# Recognizing a mixed nonpolar and basic surface on a P-loop NTPase

A surface that sets nonpolar side chains among arginines and lysines poses a double problem: a binder must cover the oily groups without stripping water from charges it cannot pair. The site considered here, on a P-loop NTPase family protein from Cyanophyceae, is such a surface, and its partner is a 66-residue minibinder. All structures and outcomes are computed predictions, with nothing measured in a laboratory.

Target sequence: MVAQLAVSVSEAGLPVTYGIEGVVQVFTCPQRHFFTTVMAQALRVAAQGNGVVILQFLKGGIQTGVEHPIQLGQHLTWWRPALQRCLGQGDAITAQEKAAVRELWQHLQTTVQDGQYRLVVLDEVSVAIQLGVLSEAEVLDFLKNRPRTLDVMLTGPEMPASLLAIADQVTELRRLI

Starting binder: MKILIPEYFNVPESLKEEMKEIIKKFLDIVEENIKETEKVSEDTDITVEIHLGDLVLEEKIHLKKQ

Backbone model:
């Protein structure tokens, strides 16, 4: 049974107003970094009763693939591709690994077209592009063709200039330690 | 790990337990991801502070040299 985190907390409602365009936000850091602030925002949006997806392109292990999402309450779905390992910058990627990531990517595009999602997090998308498991053009096409009110958060180091240029907001985290 | 749900949420007790379970699972996933993502040059203890509105969560994580 999936717990419904948002039922009482979000009863004030989120106004869904026609004409409000979804925004594209980039979160980047010179080093590979897990953005807990992005993930906390995803949970907060879901707690308000909004559909949210977190897609991690490069993290494998347990509970992976389109059939085994991590579900947090009724509204937050967290996907990992069917990988046996976590991938990183500089890794040689097998055809099977690339296919697993691309299967999940295509599933995401189908999932969000119903217009029932408010937020998508594309975690480490910049690294996924660098590894060649998806192209910069594919991400740009997704952003251009997404449902009008869908917010998107992109994370990762060395974010391509084209994605930075289309973003409504860019946040760069700088580590002092 | 302490999870403090402010009284002003005013939710049924059963829903409070569901919220605690979801938050605990979320924190476990965050810890796993930090360990998978962050590389350290020496064993390091970090404290992660997560804000869910007025709810503030704190998690202490030990990162081993990779």
């Amino acid at each position: 049974m999936v717990a419904q985190l948002a039922v009482s907390v979000s009863e004030a409602g989120l106004p869904v107003t026609y004409g409000i365009e979804g925004v594209v936000q980039v979160f980047t850091c010179p080093q590979r970094h897990f953005f807990t602030t992005v993930m906390a925002q995803a949970l907060r949006v879901a707690a308000q009763g909004n559909g949210v997806v977190i897609l991690q392109f490069l993290k494998g292990g347990i509970q992976t693939g389109v059939e085994h999402p991590i579900q947090l309450g009724q509204h937050l779905t967290w996907w990992r591709p069917a990988l046996q390992r976590c991938l990183g910058q500089g890794d040689a990627i097998t055809a099977q690994e690339k296919a697993a990531v691309r299967e999940l990517w295509q599933h995401l595009q189908t999932t969000v077209q119903d217009g029932q999602y408010r937020l998508v997090v594309l975690d480490e998308v910049s690294v996924a592009i660098q590894l060649g498991v998806l192209s910069e053009a594919e991400v740009l096409d997704f952003l251009k063709n997404r449902p009008r009110t869908l917010d998107v958060m992109l994370t990762g180091p060395e974010m391509p200039a084209s994605l930075l240029a289309i973003a409504d907001q860019v946040t760069e985290l700088r580590r002092l330690i | 790990m302490k999870i403090l749900i402010p009284e002003y949420f005013n939710v049924p007790e059963s829903l409070k337990e569901e919220m605690k379970e979801i938050i605990k699972k979320f924190l476990d996933i965050v810890e796993e991801n930090i360990k998978e993502t962050e590389k350290v040059s020496e064993d390091t203890d970090i404290t992660v502070e997560i804000h869910l509105g007025d709810l503030v969560l704190e998690e202490k994580i030990h990162l081993k040299k990779q």

In the starting model, the binder's helix lays I22, F26 and I29 across a patch formed by target M39, L43, L72 and W78. Further along, binder E32, N33, E36, T37 and E38 meet a more polar region that includes target H33, Q56, K59, R80 and R175. Each variant is made from the best design so far and compared with it. Replacements always refer to the binder.

## The helix and the first strand

With Y8->E/L15->R/E36->L, predicted affinity rises. Near the helix's end, binder L36 keeps the glutamate's contacts with target K59 and C86 but gives up its salt bridge to R80. Leucine plausibly suits the cysteine and the hydrocarbon stem of the lysine. On the first strand, where Y8 had no lasting partner, E8 lies against target R44 and hydrogen-bonds through its backbone to Q48. Binder F9 gains target L43, R44 and A47, while the new helix arginine only grazes A47. Credit cannot be divided, and all three replacements are carried forward.

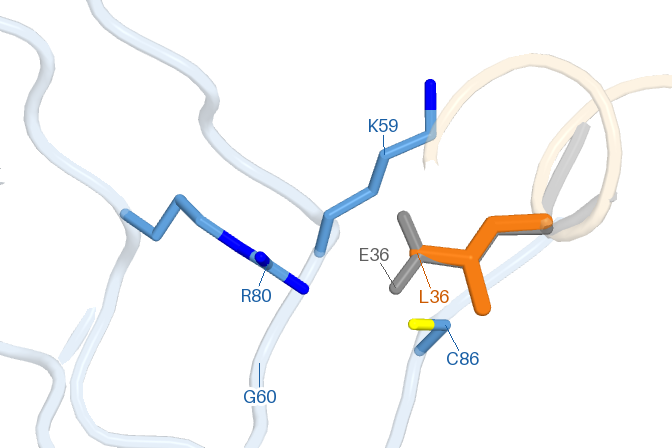
E36->L is shown with target K59, R80 and C86, with the old side chain gray, the new one orange and target residues blue. Dashes in these pictures mark polar contacts in a single prediction; the discussion ignores those that don't recur across predictions.

Predicted binding is reduced by E8->I/N10->Q/I34->G. Binder I8 lacks the links to target R44 and Q48, and the loop glutamine loses the asparagine's faint contact with target Q48. In the helix, glycine leaves little against target F34 and may also loosen the backbone. The binder shifts, and any of these losses could contribute.

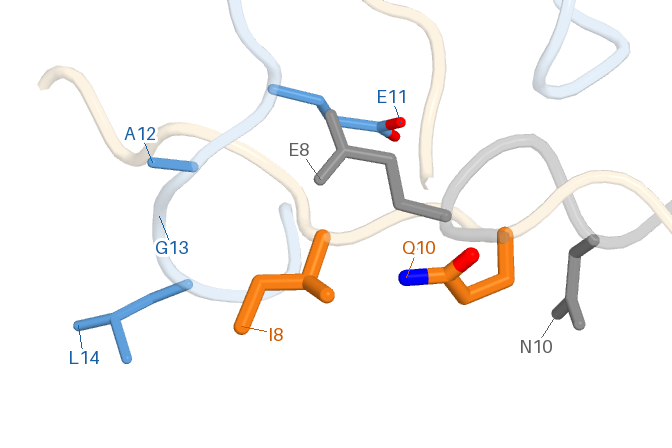
E8->I/N10->Q is shown near target E11, A12, G13 and L14, with the old binder overlaid on the new pose.

The variant E8->W/F26->Y/N33->S is predicted to diminish binding sharply. Binder W8 still meets target R44 but loses the bond to Q48. Binder S33 retains target F34 and Q56 while exchanging a hydrogen bond to K59 for one to R80. In mid-helix, Y26 bonds to the backbone of target M39 and A40 but loses L72. A hydroxyl may be costly to bury in this nonpolar patch even when bonded, although its effect is not isolated.

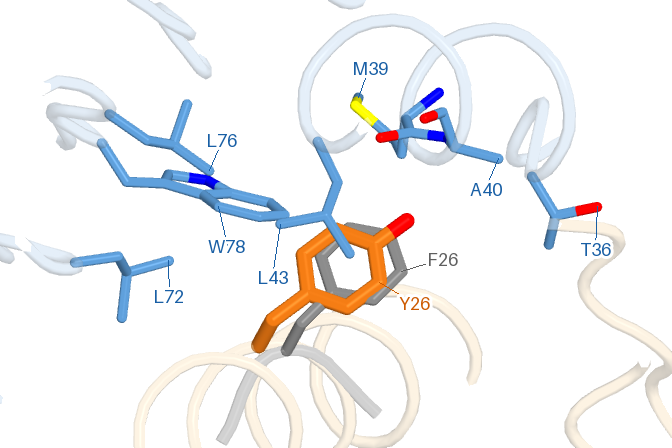
F26->Y is shown among target M39, A40, L43, L72 and W78.

## The margins of the nonpolar patch

With R15->V/K25->E/K39->Q, predicted affinity falls. Binder E25 rests on target L72 as the lysine did, and binder Q39 removes a positive loop charge near target R32, which would ordinarily help. However, binder V15 no longer reaches target A47, and the first strand loses packing against target L43 and R44. Those losses may outweigh the relief of repulsion.

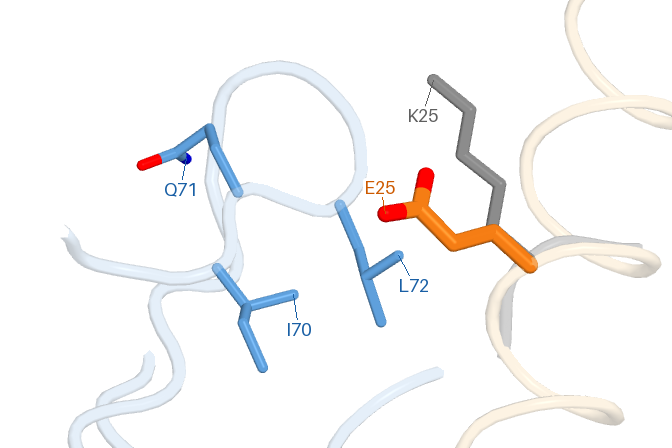
K25->E is shown beside target I70, Q71 and L72.

K25->M alone leaves predicted binding essentially unchanged. Methionine preserves the contact with target L72, suggesting that lysine's hydrocarbon chain matters more here than its charge. The binder keeps K25.

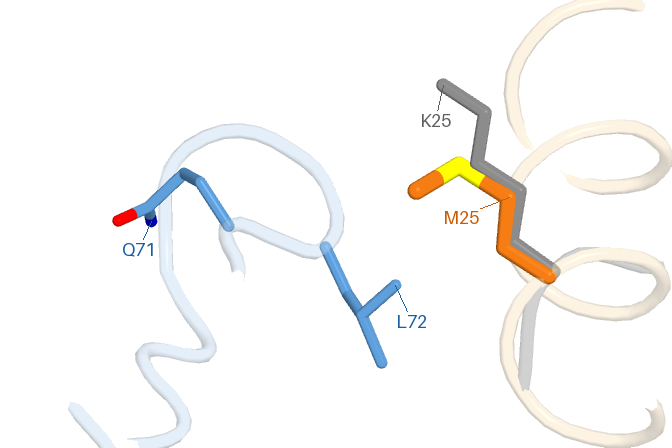
K25->M is shown beside target Q71 and L72.

Predicted binding is improved by M1->G/F9->V/E59->Q. Binder strand positions 1 and 59 make no lasting target contact before or after. Binder V9 keeps the phenylalanine's partners, target R44 and A47, and trades L43 for Q48. The binder resettles, bringing its F26 onto target A40, its V30 onto target T36 and its E38 against target H33. The smaller valine may permit this seating, though its companions could also contribute. All three join the best design so far.

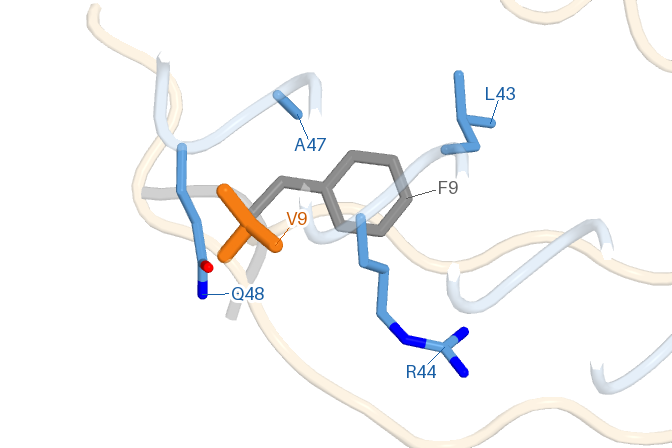
F9->V is shown with target L43, R44, A47 and Q48.

## The helix face and its charged surroundings

For I5->R/I29->M/E38->K, predicted affinity falls. Binder R5 brings a positive charge to the fringe of target R44, where isoleucine made no regular contact. Binder M29 keeps target W78 but exchanges L72 for I70. In the loop after the helix, K38 abandons the glutamate's hydrogen bonds to target H33 and the F34 backbone, along with its salt bridge to R175. Charge reversal in this basic region is a plausible cause, though the binder also moves.

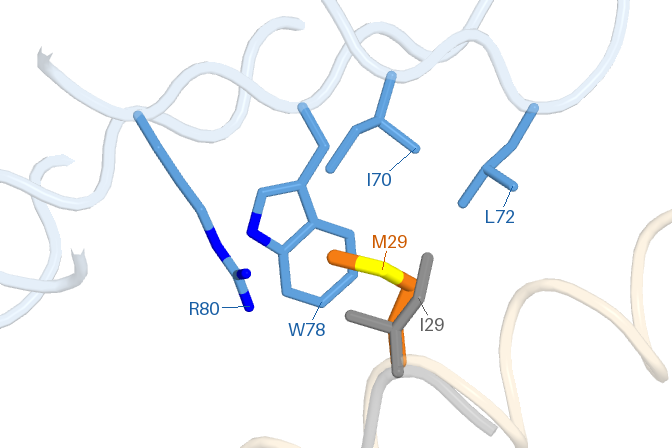
I29->M is shown among target I70, L72, W78 and R80.

V9->N/E32->Y/L52->R is predicted to diminish binding. Binder N9 lets go of target R44, A47 and Q48. Binder Y32 leans on target I62 and R80 in place of a salt bridge to that arginine. On the second strand, R52 only skims target L43, R44 and A47, which leucine had covered. Lost packing and lost charge pairing may both count.

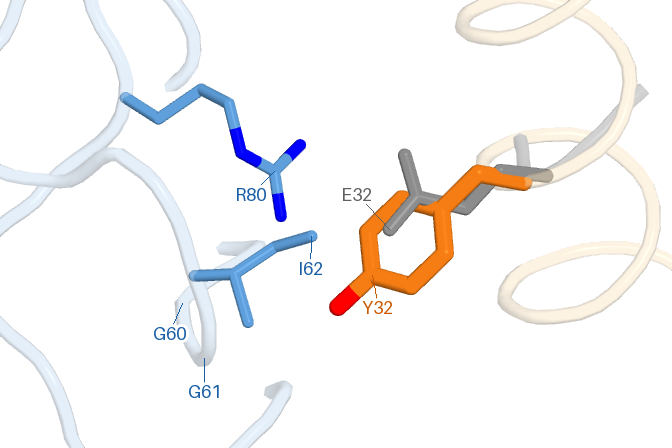
E32->Y is shown with target G60, G61, I62 and R80.

With V9->Y/R15->Y/I22->F, predicted binding is greatly reduced. Neither tyrosine finds a stable partner, so the valine's contacts disappear without compensation. Binder F22 keeps target L72 and reaches L43 instead of G73. As the binder moves, its F26 loses target A40 and its I29 loses target L72, suggesting that added bulk disturbs neighboring contacts.

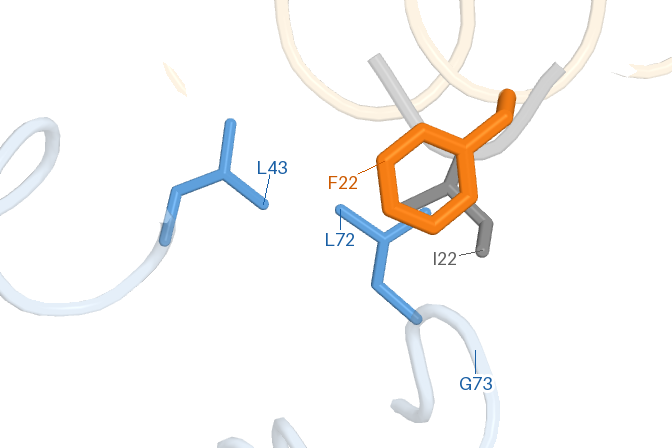
I22->F is shown with target L43, L72 and G73.

Predicted affinity falls steeply for E8->V/I29->E/L36->F. No reliable bound arrangement emerges, so the new contacts are unknown. Binder I29 had rested on target L72 and W78, where burying a carboxylate would probably be expensive. The valine near target R44 or the larger ring near target K59 and C86 could also contribute.

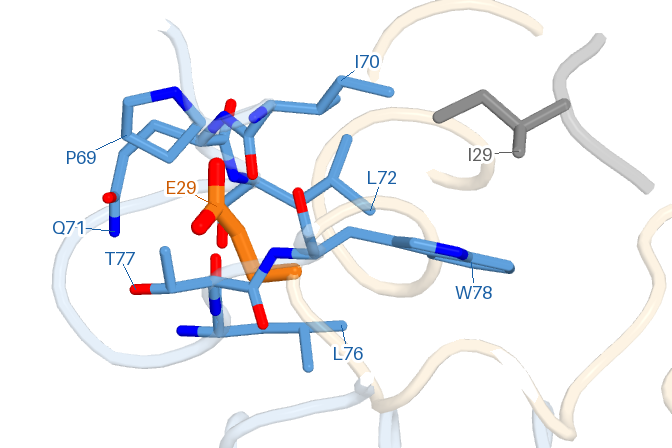
I29->E is shown near target I70, L72 and W78, with the variant overlaid on the earlier design's pose.

After E38->D, predicted binding is about the same. The shorter acid retains the hydrogen bonds to target H33 and the F34 backbone but loses the salt bridge to R175. That bridge therefore appears dispensable, and the hydrogen bonds may have been the greater loss in the lysine variant. E38 stays in the binder.

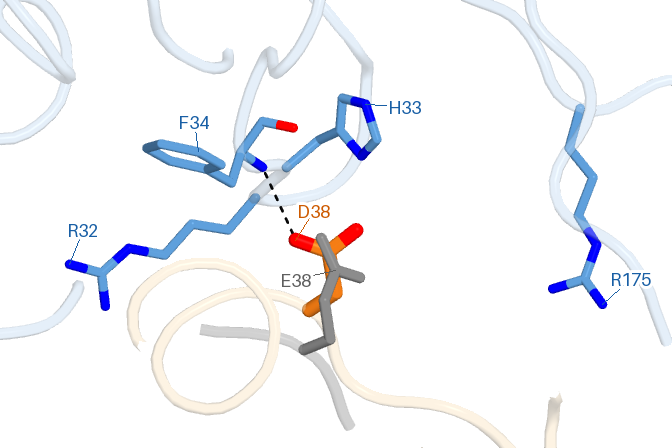
E38->D is shown with target R32, H33, F34 and R175.

The variant I29->V/I34->R/I50->F is predicted to diminish binding greatly. Binder R34 adds hydrogen bonds to target T36 and the F34 backbone, and binder F50 settles on target A40 and L43. Both replace isoleucines that made only light contact. Meanwhile, binder V29 exchanges target L72 for I70, and the binder shifts. The contacts alone do not explain so large a decline.

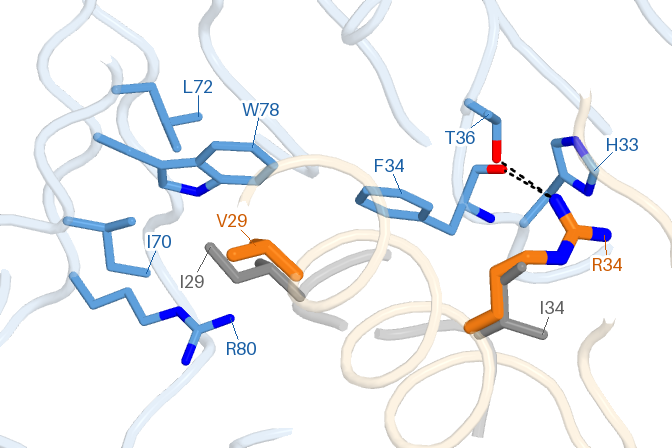
I29->V/I34->R is shown with target F34, T36, I70, L72 and W78.

With I29->W alone, predicted affinity falls sharply. Tryptophan keeps target W78 and reaches F34, M39 and Q56, but leaves L72. Binder V30 also loses target T36. Methionine, valine and tryptophan at binder position 29 all forfeit target L72, suggesting that isoleucine's shape matters beyond its nonpolar character.

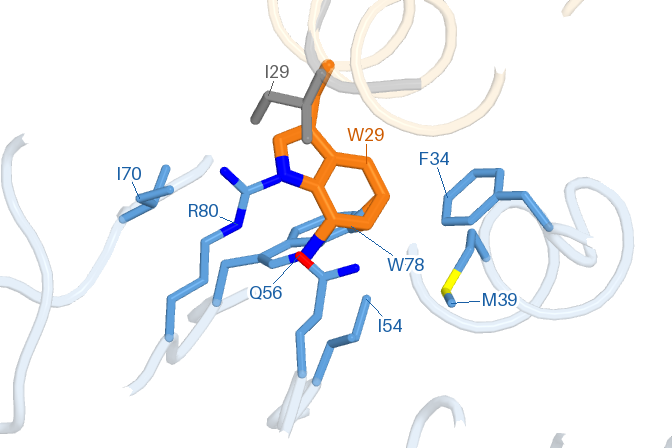
I29->W is shown among target F34, M39, Q56 and W78.

## Across the strand and helix surfaces

I3->T leaves predicted binding practically unchanged. This first-strand position goes from no persistent contact to a glancing one with target T17, consistent with a peripheral role. The replacement is not kept.

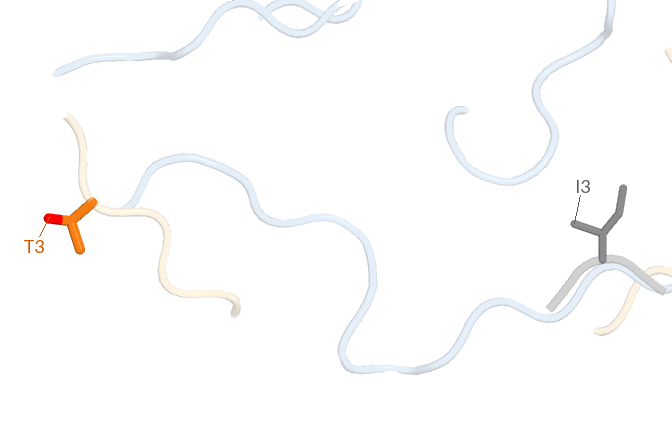
I3->T is shown with the old binder overlaid on the new pose and no target residue near enough to draw.

Predicted binding is greatly reduced by F26->V. The phenylalanine spans target M39, A40, L43, L72 and W78, whereas valine merely brushes L43, L72 and L76. This lone replacement ties the loss to binder position 26, most likely because the patch is left underfilled.

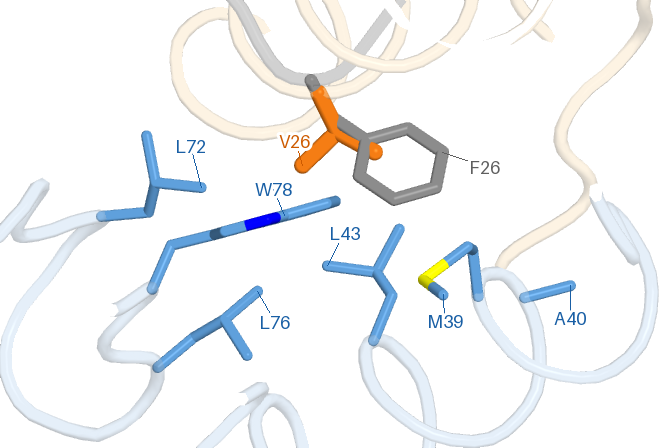
F26->V is shown among target M39, A40, L43, L72, L76 and W78.

For V9->F/R15->L/T37->I, predicted affinity falls a long way. The restored binder F9 holds none of the valine's contacts, and binder position 15 remains unengaged. At the helix's end, I37 still lies against target R32, H33 and F34 but cannot make threonine's hydrogen bond to K59. The binder shifts, and either the missing hydroxyl or the bulkier strand could be responsible.

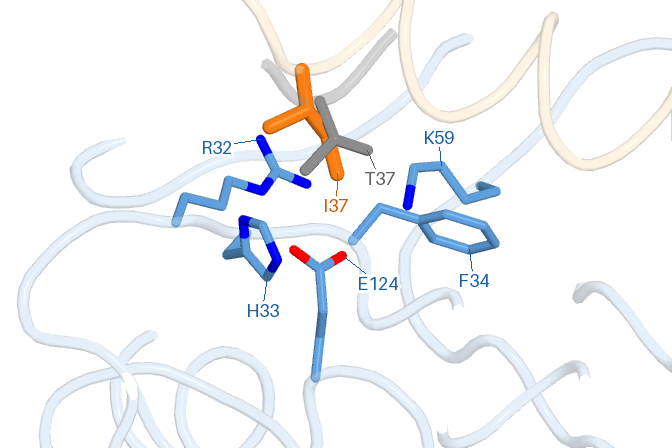
T37->I is shown with target R32, H33, F34, K59 and E124.

P6->T is predicted to boost binding. Neither proline nor threonine holds a contact with the target, but the binder repositions. Its neighboring E7 now hydrogen-bonds to target T37 and lies against A40, while a few contacts lapse, including binder V9 with target Q48. Removing proline's backbone restriction may let the strand approach differently. The replacement is carried forward.

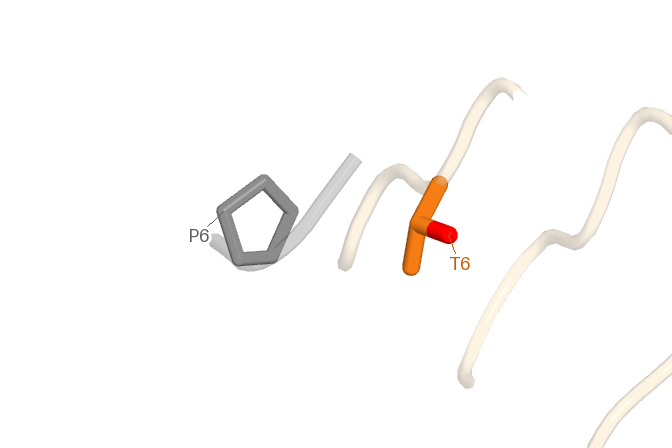
P6->T is shown with the old binder overlaid on the new pose and no target residue within drawing range.

With M19->R/K25->H/F26->I, predicted binding is strongly reduced. Binder R19 and H25 retain their predecessors' partners, target A47 and L72 respectively. Binder I26 keeps target M39, L43 and L72 but misses A40 and W78, and binder E7 loses a salt bridge to target R44. The result is consistent with a need for the full ring at position 26, although the other replacements may add to it.

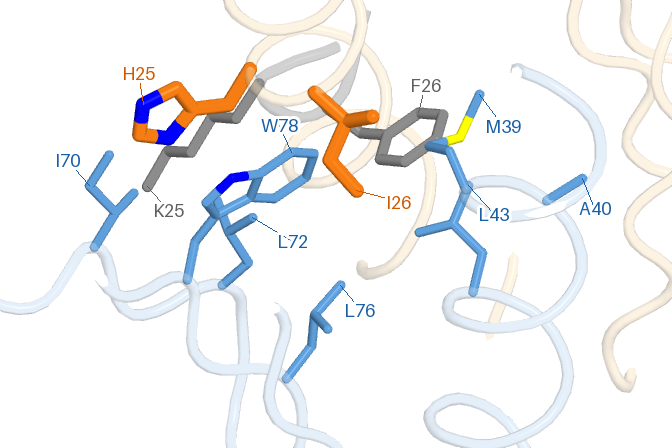
F26->I/K25->H is shown with target M39, A40, L43, L72 and W78.

## The whole interface

The overall best design is the P6->T variant, which carries M1->G/P6->T/Y8->E/F9->V/L15->R/E36->L/E59->Q relative to the start. Its predicted binding is greatly improved, and its interface is modelled with confidence.

Final binder: GKILITEEVNVPESRKEEMKEIIKKFLDIVEENIKLTEKVSEDTDITVEIHLGDLVLEQKIHLKKQ

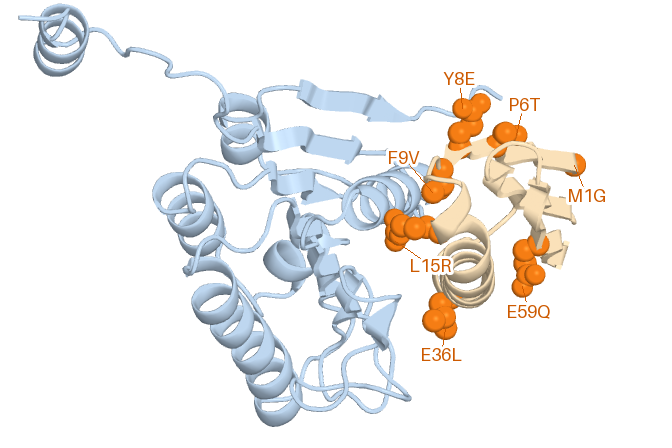
The final complex is shown with the target pale blue, the binder pale orange and side chains that differ from the start as orange spheres.

The predictions favor a closely fitted nonpolar helix face. The clearest evidence supports binder F26, spanning the patch around target M39, L43 and W78, and binder I29, bridging target L72 and W78. Every variant that alters either fares worse, whether the substitute is smaller, larger or more polar. Binder I22 extends this face, and position 25 accepts lysine or methionine.

Toward the helix's end, where the evidence comes mostly from combined replacements, the favored binder has E32 opposite target R80, leucine at 36, hydrogen-bonding N33 and T37, and either acid at 38. On its first strand, the predictions prefer threonine to proline at 6, with E7 reaching target T37 and R44, and more tentatively a compact valine at 9. They argue against adding positive charge beside the target's arginines, and against bulky rings that gain new contacts while displacing established ones.